Scientist: One aspartate stands out in this site, reaching from a helix to hydrogen-bond with the backbone of an antibody loop. It belongs to our target, Drosophila melanogaster RPAC2, a subunit of DNA-directed RNA polymerases I and III.

The target sequence is: MGALAELAGDEKNGEGSRTFVFTNEGHTLGNALKTIIARYPEVDFCGYTIPHPTEQKLHFRIQSRRDRAIDILKRGLEDLEGLCDHTIVTFEKEMAEFNAMKVEN

The starting antibody Fv is: VH: EVQLVQSGAEVKKPGESLKISCKGSGYSLTYDRVGWVRQMPGKGLEWMGIIFLVDSRIRYSPSFQGQVTISADKSITTAYLQWSSLKASDTAMYYCARRDPYPPVKPFALWGQGTLVTVSS VL: DIVMTQTPLSSPVTLGQPASISCRSSQSLYYFFYGNRLSWLQQRPGQPPRLLIYEVSNRYSGVPDRFSGSGAGTDFTLKISRVEAEDVGVYYCMQNSVHSATFGGGTKVEIK

The predicted pose of the binder on its target:
């Protein structure tokens, strides 16, 4: 994970709305994280842009009336970690089964 | 049958080191996560930290970061909780518990029997 | 960190009467992958905790149907429809993220 920062100027909108900047991240993180966070009931808006693709920076926007945007981001990242862990475990289980079939042949 | 079996009760003096264990039996825990929970006498449950057996990642509760060491030996499906220098305030019951990584996730469905640690002069 | 606030601290109950325990979290416990990650544990005197209910409302194997859970987001409830003598103990709500957990302070259920 690259460096994480907040864009200046959001302070007036309360803690429920923030744009976060991820360094060395792109559509893979942006799309996965948006898909997860957009489903949260307290989230009014979630989206991302890559303003300058050559700079490898991801701008990720969260807006919520109730919860702090940073807490929502943290929960979304934990959620994504859980999904990735599940996928890895499932994949390795299937690879073990495939390799057992290969040994039989 | 899957079980978590913890090492026996310990009576120690302040300043001594201690390492207690939590061994899984009945099958491989390679993808499981083992958490440690403290219960001080007459008090509630406190989360200490977790180790991911697949890659040995460790996450500590902020209250316990730097106070204990969590480790594991995957080859014998055993997790450890370790103190370099015990304090009287470490007197408590210590539980290990398993977090199932597979859906449906049943967090802490499996608990060890507990290890009572008594630290007194 | 997530704070879990549990009420009441003590619930003395006449045998056969209902009991209700509330749990409130400091932030939403809704996760995309697993829904609301809220569980209830029971700890009988002298025993390790055991899982009663996971994912808000699902009873764990061997848990009688007099135990039920409900709630969403930040507010959750455990109900015991008719308290029996074996239900004496301390009940904890617990939130469970991928790499951490937080317990409520506990509710002691006892027969009066």
């Amino acid at each position: 994970m690259g460096a994480l920062a907040e864009l200046a100027g959001d302070e007036k909108n309360g803690e429920g709305s923030r744009t976060f900047v991820f360094t060395n991240e792109g559509h893979t993180l942006g799309n996965a994280l948006k898909t997860i966070i957009a489903r949260y009931p307290e989230v009014d808006f979630c989206g991302y842009t890559i303003p300058h693709p050559t700079e490898q920076k991801l701008h990720f926007r969260i807006q919520s009336r109730r919860d702090r945007a940073i807490d929502i981001l943290k929960r979304g990242l934990e959620d994504l970690e859980g999904l990735c862990d599940h996928t890895i475990v499932t994949f390795e289980k299937e690879m073990a089964e495939f390799n057992a079939m290969k040994v039989e042949n | 049958e899957v079980q978590l079996v913890q090492s026996g009760a310990e009576v120690k003096k302040p300043g001594e080191s201690l390492k207690i264990s939590c061994k899984g039996s009945g099958y491989s825990l390679t993808y499981d996560r083992v958490g440690w929970v403290r219960q001080m006498p007459g008090k509630g449950l406190e989360w200490m930290g977790i180790i991911f057996l697949v890659d040995s990642r460790i996450r500590y509760s902020p209250s316990f970061q730097g106070q204990v060491t969590i480790s594991a030996d995957k080859s014998i499906t055993t997790a450890y909780l370790q103190w370099s220098s015990l304090k009287a305030s470490d007197t408590a019951m210590y539980y290990c518990a398993r977090r199932d990584p597979y859906p449906p996730v049943k967090p802490f469905a499996l608990w060890g029997q507990g290890t009572l640690v008594t630290v007194s002069s | 960190d997530i704070v879990m606030t549990q009420t009441p601290l003590s619930s003395p109950v006449t045998l056969g009467q209902p009991a209700s325990i509330s749990c409130r979290s400091s932030q939403s416990l809704y996760y995309f992958f697993y829904g609301n990650r809220l569980s209830w544990l029971q700890q009988r005197p002298g025993q390790p905790p055991r899982l009663l209910i996971y994912e808000v409302s699902n009873r764990y194997s061997g848990v009688p149907d007099r135990f039920s859970g409900s709630g969403a987001g930040t507010d959750f409830t455990l109900k015991i429809s008719r308290v029996e003598a074996e239900d004496v103990g301390v009940y904890y709500c617990m939130q469970n993220s991928v790499h951490s957990a937080t317990f409520g302070g506990g509710t002691k259920v006892e027969i009066k």

Colleague: The complexes are modelled, so every structure and binding outcome is a prediction rather than a measurement. H: and L: mark the binder's heavy and light chains, target residues have no prefix, and numbering is sequential along each chain. Each trial is compared with the best design so far, the parent sequence.

Scientist: I need a binder at least as good as the parent sequence. Does L:Q27D clear that bar?

Colleague: No, it is predicted to fall far short. L:Q27, in CDR-L1, rests against D71, and with aspartate the binder cannot be placed reliably. Repulsion between the acids is a plausible cause.

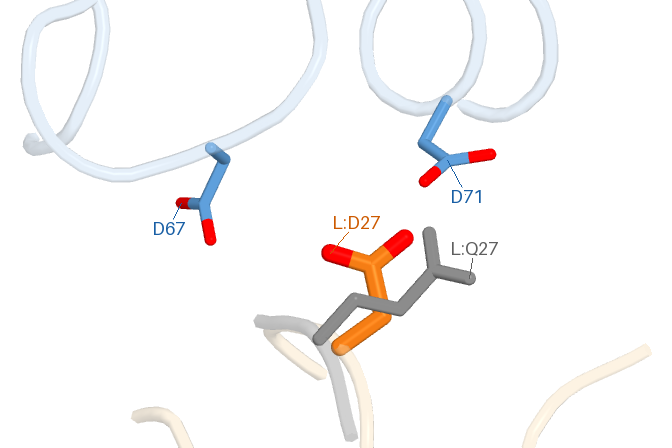
L:Q27D is shown near D67 and D71, with the old side chain gray, the new one orange and target residues blue. In every panel, a dashed line is a polar contact in that particular model; the discussion ignores those that don't recur across predictions.

Scientist: Should L:F32L/L:F33N/L:Y34F be considered a gain-of-binding variant?

Colleague: No, predicted binding is neutral. L:L32 keeps the contacts with I36, R39 and D79, L:N33 trades H86 packing for another hydrogen bond to D79, and L:F34 settles against D79, G82 and L83. Losses elsewhere, including the H:R33 salt bridge to D85, may offset the gains.

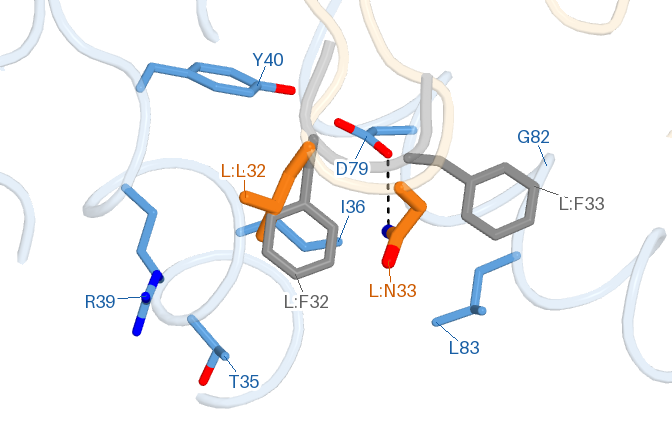
L:F32L and L:F33N are shown with I36, R39, D79 and L83.

Scientist: What is the expected affinity change for L:Y31K/L:F33H/L:V98T?

Colleague: A large predicted decrease. In the parent sequence, L:Y31 engages R75, E78 and D79, L:F33 covers L83 and H86, and L:V98 meets E81 and G82. The variant has no dependable bound arrangement, and I cannot single out a substitution.

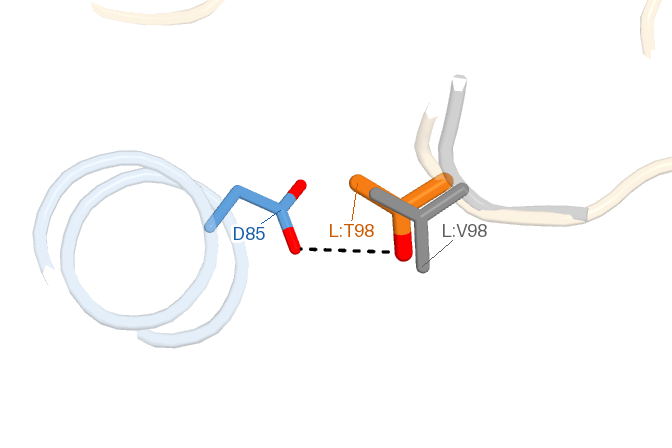
L:V98T is shown near D85, with the old binder laid onto the new pose.

Scientist: Would L:Q27F help or hurt the interaction?

Colleague: Hurt, the prediction says. The ring keeps D71 and reaches D67 and R75, but H:R57 loses its salt bridge to D85 and H:R59 approaches the like-charged K74. A bulky aromatic here may shift the binder unfavorably.

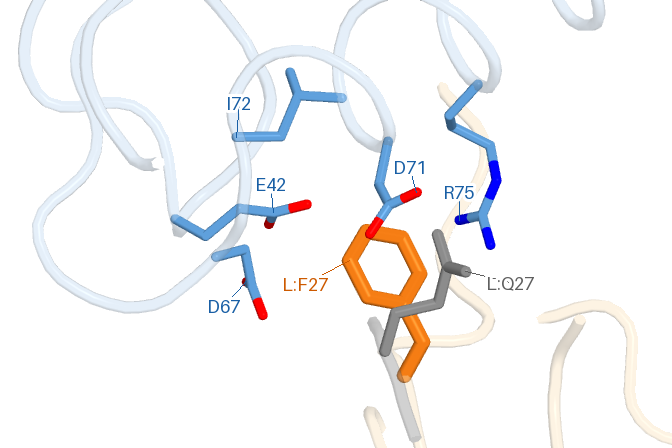
L:Q27F is shown with D67, D71 and R75.

Scientist: Can you tell me whether L:F33N alone improves or worsens binding?

Colleague: Neither; it looks neutral in the model. Asparagine keeps L83 and the backbone bond to D79, and its added hydrogen bonds to D79 may compensate for losing the ring against H86.

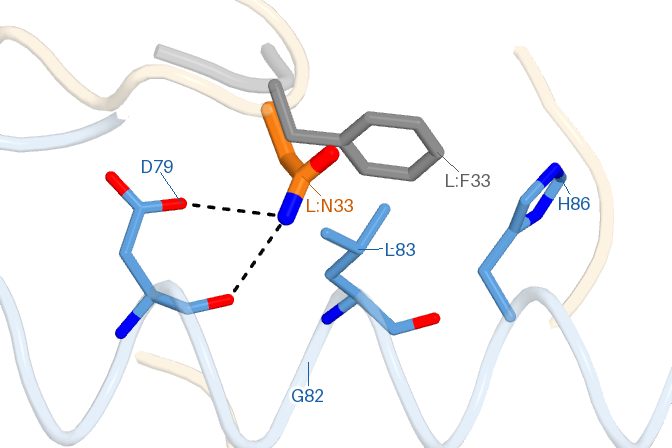
L:F33N is shown with D79, L83 and H86.

Scientist: Does L:Y31H compromise recognition of the target?

Colleague: Yes, predicted recognition suffers severely. Tyrosine lies against R75 and D79 and hydrogen-bonds to E78, whereas histidine leaves the binder's placement uncertain. The shorter side chain probably cannot do both jobs.

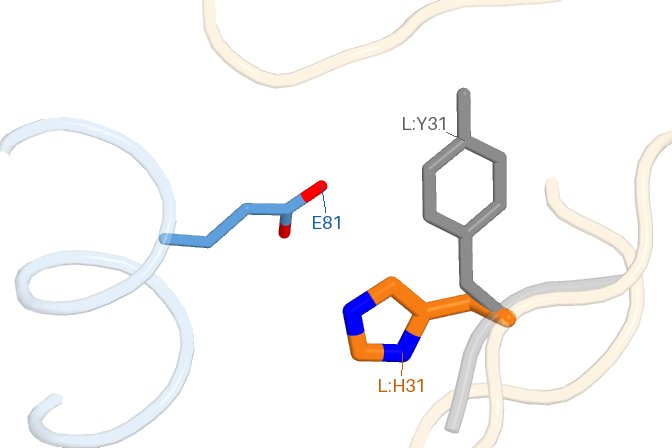
L:Y31H is shown near E81, with the old binder laid onto the new pose.

Scientist: Is H:R33Y/H:Y102A/L:V98P at least as good as the parent sequence?

Colleague: Yes, it is predicted to surpass it, and becomes the parent sequence. In CDR-H1, H:Y33 replaces a salt bridge to D85 with packing and a hydrogen bond. H:A102 in CDR-H3 gives up V89, L:P98 in CDR-L3 keeps G82 while exchanging E81 for E78, and H:F52 now meets D85 and V89. The fit may be closer, but the credit belongs to the set.

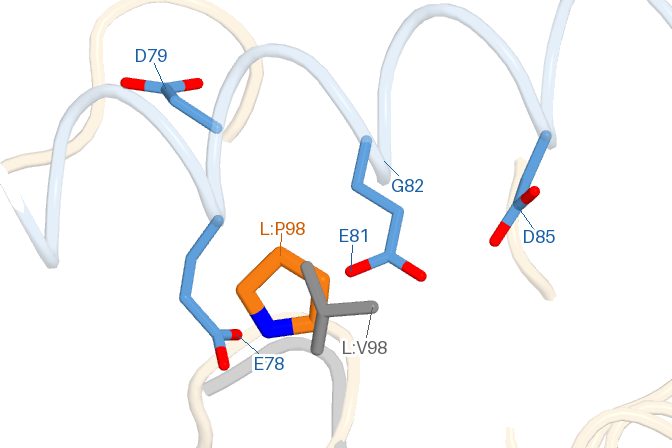
L:V98P is shown with E78, E81 and G82.

Scientist: Is H:V54Y/H:R99L/H:A102Y a gain-of-binding variant?

Colleague: No, it loses predicted binding. Both tyrosines turn glancing contacts into packing and hydrogen bonds, H:Y54 around E92 and H:Y102 around V89 and K93, while neither H:R99 nor H:L99 holds the target. The lost H:R59 salt bridge to E78 may contribute, but the contacts do not explain the decline well.

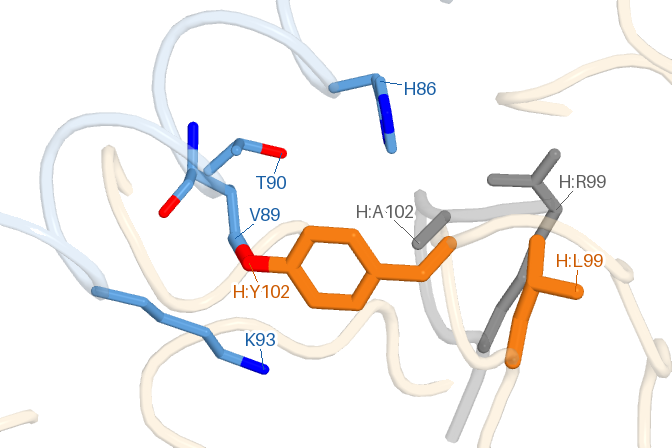
H:A102Y and H:R99L are shown with H86, V89 and K93.

Scientist: What affinity change is expected for H:F52W/H:P101Q/L:Q27L?

Colleague: None to speak of is predicted. H:W52 keeps D85 and V89, H:Q101 adds a hydrogen bond to H86, and L:L27 touches D67 as well as D71. H:Y33 lets go of D85, perhaps cancelling those gains.

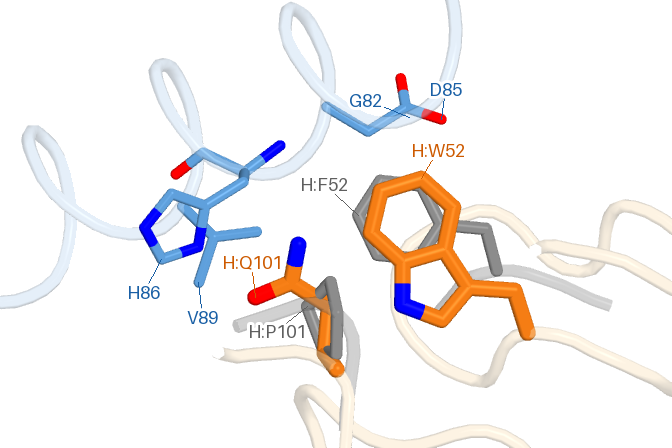
H:P101Q and H:F52W are shown with D85, H86 and V89.

Scientist: Would H:Y31D/L:F33Y/L:Y60F help or hurt?

Colleague: It is expected to hurt. H:D31 loses the tyrosine's hold on V89 and K93, and H:Y33 and H:F52 leave D85. That may outweigh the new hydrogen bond from L:Y33 to H86. Neither L:Y60 nor L:F60 makes a lasting contact.

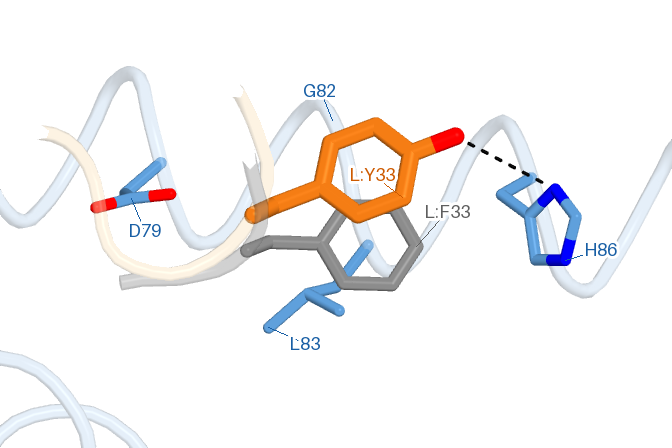
L:F33Y is shown with G82, L83 and H86.

Scientist: Does L:H99G improve or worsen binding?

Colleague: It worsens computed binding. This CDR-L3 histidine sits against E81 and hydrogen-bonds to E81 and D85. Glycine has no side chain to offer those acids, which likely explains the loss.

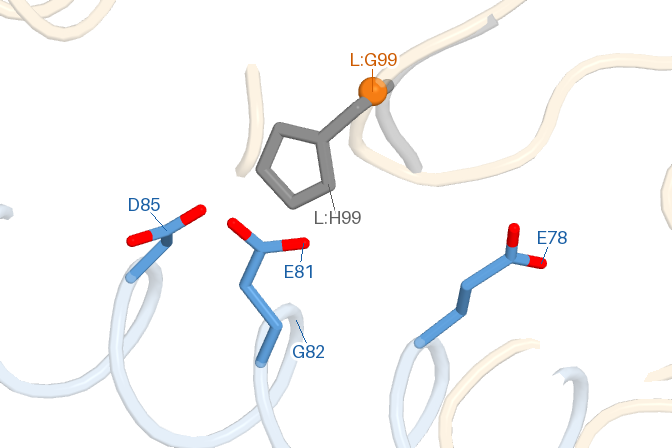
L:H99G is shown with E78, E81 and D85.

Scientist: Does H:P101L compromise recognition?

Colleague: No, modelled recognition is unaffected. Proline's contact with V89 gives way to packing against D85 and a backbone hydrogen bond to H86, apparently an even trade.

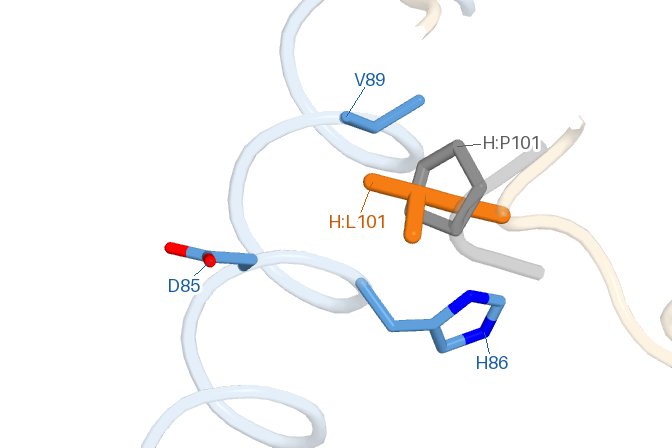
H:P101L is shown with D85, H86 and V89.

Scientist: Does H:P101Y clear the bar set by the parent sequence?

Colleague: Yes, it is predicted to match it, though a tie is not carried forward. Tyrosine keeps V89, adds H86 and hydrogen-bonds to K93, while H:P103 loses H86. The position seems to tolerate quite different side chains.

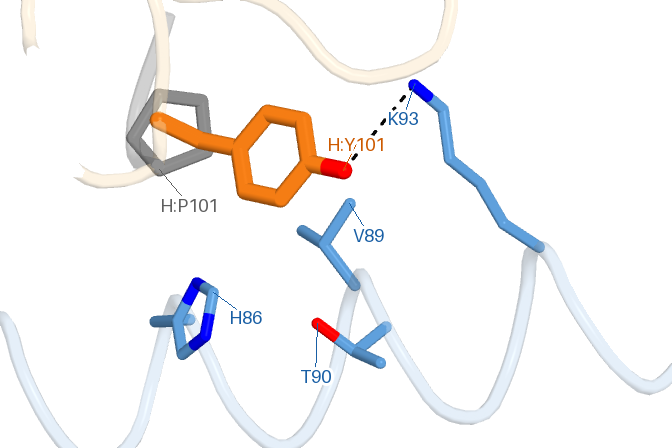
H:P101Y is shown with H86, V89 and K93.

Scientist: Should H:F52N/H:R59Y/L:H99N count as a gain of binding?

Colleague: No, the predicted loss is large. H:N52 abandons D85 and V89, H:Y59 forfeits the salt bridges to E78 and E81, and L:N99 only grazes E81 where histidine makes hydrogen bonds. Together they seem to strip the acidic helix face of its partners.

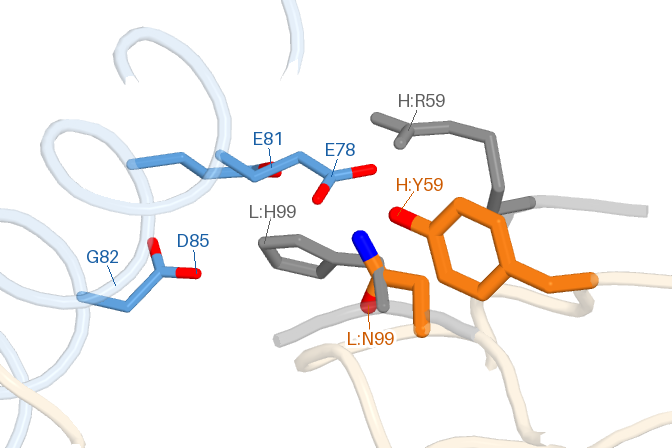
L:H99N and H:R59Y are shown with E78, E81 and D85.

Scientist: How is affinity expected to change with L:S28Q/L:Y30V/L:S97R?

Colleague: A decrease is predicted. L:Q28 reaches E42, but L:V30 loses the ring's contact with Y40 and P41. L:R97 turns a hydrogen bond to E78 into a salt bridge while crowding the positive K74. Lost packing and repulsion could both matter.

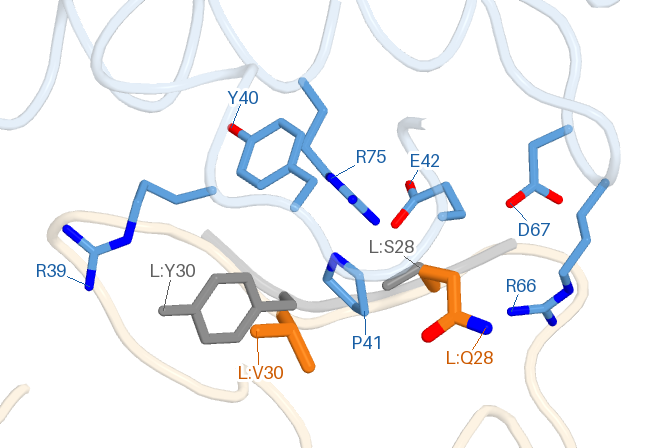
L:S28Q and L:Y30V are shown with Y40, P41, E42 and R75.

Scientist: Would H:V54L help or hurt the interaction?

Colleague: Neither, really, by the prediction. This CDR-H2 valine only brushes I88, V89 and E92, and leucine likewise skims I88 and V89, so the extra carbon seems to add little.

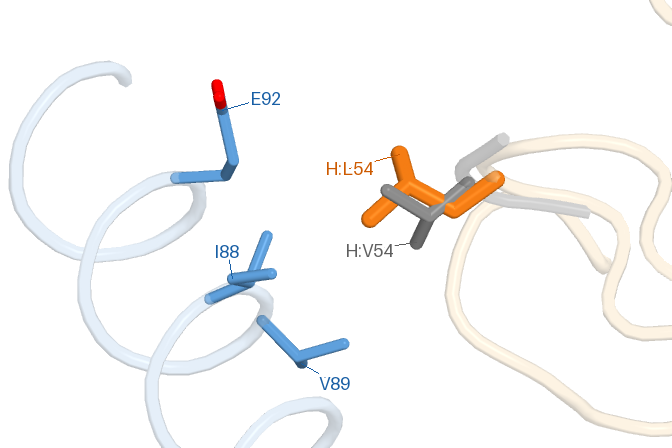
H:V54L is shown with I88, V89 and E92.

Scientist: Can you tell me whether H:A102P/H:P103D/L:Y34F improves or worsens binding?

Colleague: It slightly improves predicted binding and becomes the parent sequence. H:P102 grazes H86 just as alanine does, and H:D103 drops the proline's H86 contact, which H:P104 picks up. L:F34 loses a hydrogen bond to the G82 backbone but lies against both D79 and G82. The loops may seat a little better, though no substitution is isolated.

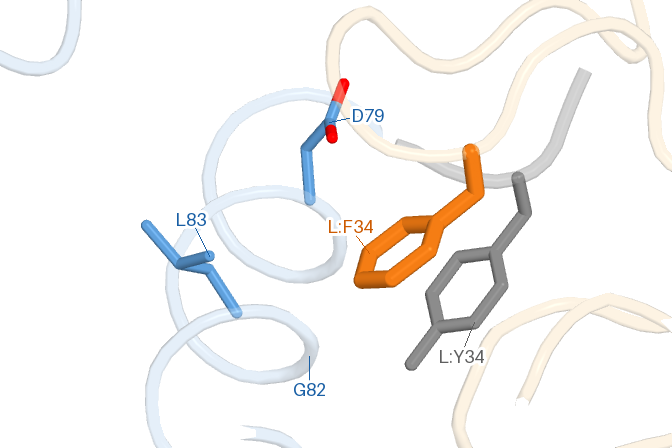
L:Y34F is shown with D79, G82 and L83.

Scientist: Does H:D32N compromise recognition?

Colleague: No, predicted recognition improves, making this the parent sequence. Aspartate scarcely reaches V89 and asparagine has no stable contact, so direct contacts do not explain it. Elsewhere, H:P104 gains G82 and L:D1 forms a salt bridge with K74. Removing a negative charge may suit this acidic site.

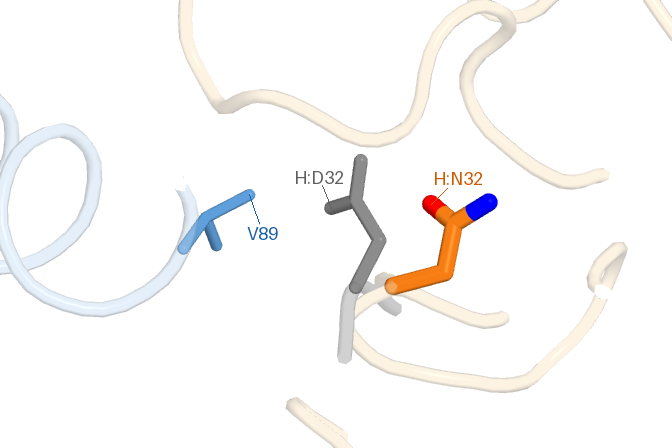
H:D32N is shown with V89.

Scientist: Is H:V34I/H:P102A/H:P107A at least as good as the parent sequence?

Colleague: No, it is predicted to fall short. H:A102 rests on K93, which proline only brushes, and the other substituted positions have no steady contact before or after. H:F52 loses V89, H:V54 loses I88, and H:D103 loses the hydrogen bond to H86 that it makes in the parent sequence. Removing prolines may loosen CDR-H3, although H:V34I could also contribute.

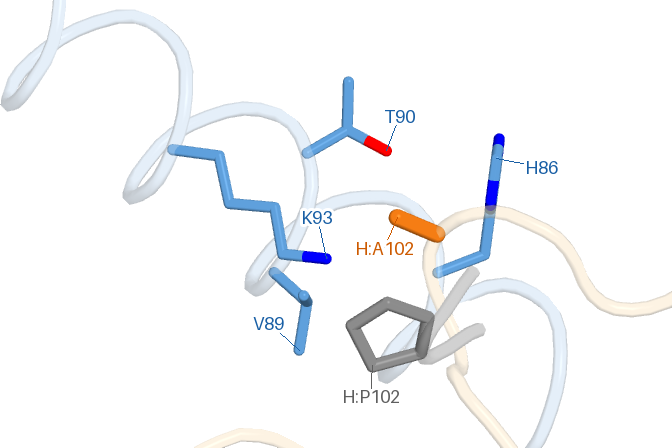
H:P102A is shown with V89 and K93, with the old binder laid onto the new pose.

Scientist: Which design ranks best overall?

Colleague: The one carrying H:D32N/H:R33Y/H:Y102P/H:P103D/L:Y34F/L:V98P relative to the start. It is predicted to bind far better, and its interface is modelled with confidence.

Its sequence is: VH: EVQLVQSGAEVKKPGESLKISCKGSGYSLTYNYVGWVRQMPGKGLEWMGIIFLVDSRIRYSPSFQGQVTISADKSITTAYLQWSSLKASDTAMYYCARRDPPDPVKPFALWGQGTLVTVSS VL: DIVMTQTPLSSPVTLGQPASISCRSSQSLYYFFFGNRLSWLQQRPGQPPRLLIYEVSNRYSGVPDRFSGSGAGTDFTLKISRVEAEDVGVYYCMQNSPHSATFGGGTKVEIK

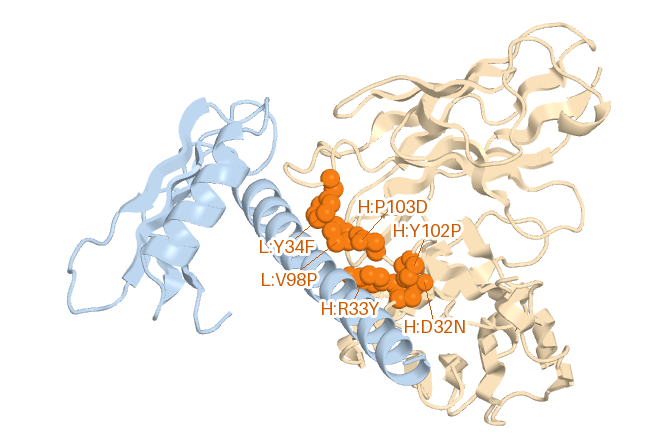
The whole final complex is shown with the target pale blue, the binder pale orange and side chains that differ from the start as orange spheres.

Scientist: So what does this target want from a binder?

Colleague: The predictions favor an aromatic CDR-L1 whose backbone hydrogen-bonds to R75 and D79. L:Y30 covers Y40 and P41, L:F34 lies over G82, and L:Y31, which histidine cannot replace, spans R75, E78 and D79. The acids E81 and D85 suit positive or hydrogen-bonding partners, namely H:R57, H:R59, H:Y33 and L:H99. Further along the helix, H:P104, H:F52, H:V54 and H:Y31 supply nonpolar surface against H86, V89, I88 and K93, respectively.

There is room for variation at H:P101, and L:F33 can be asparagine. The predictions prefer neutral H:N32 to aspartate and disfavor aspartate or phenylalanine in place of L:Q27. They also argue against removing the L:H99 side chain and, less directly, against combinations that remove interface rings or both H:P102 and H:P107. Adding bulk just to make more contacts brings no predicted gain in these trials.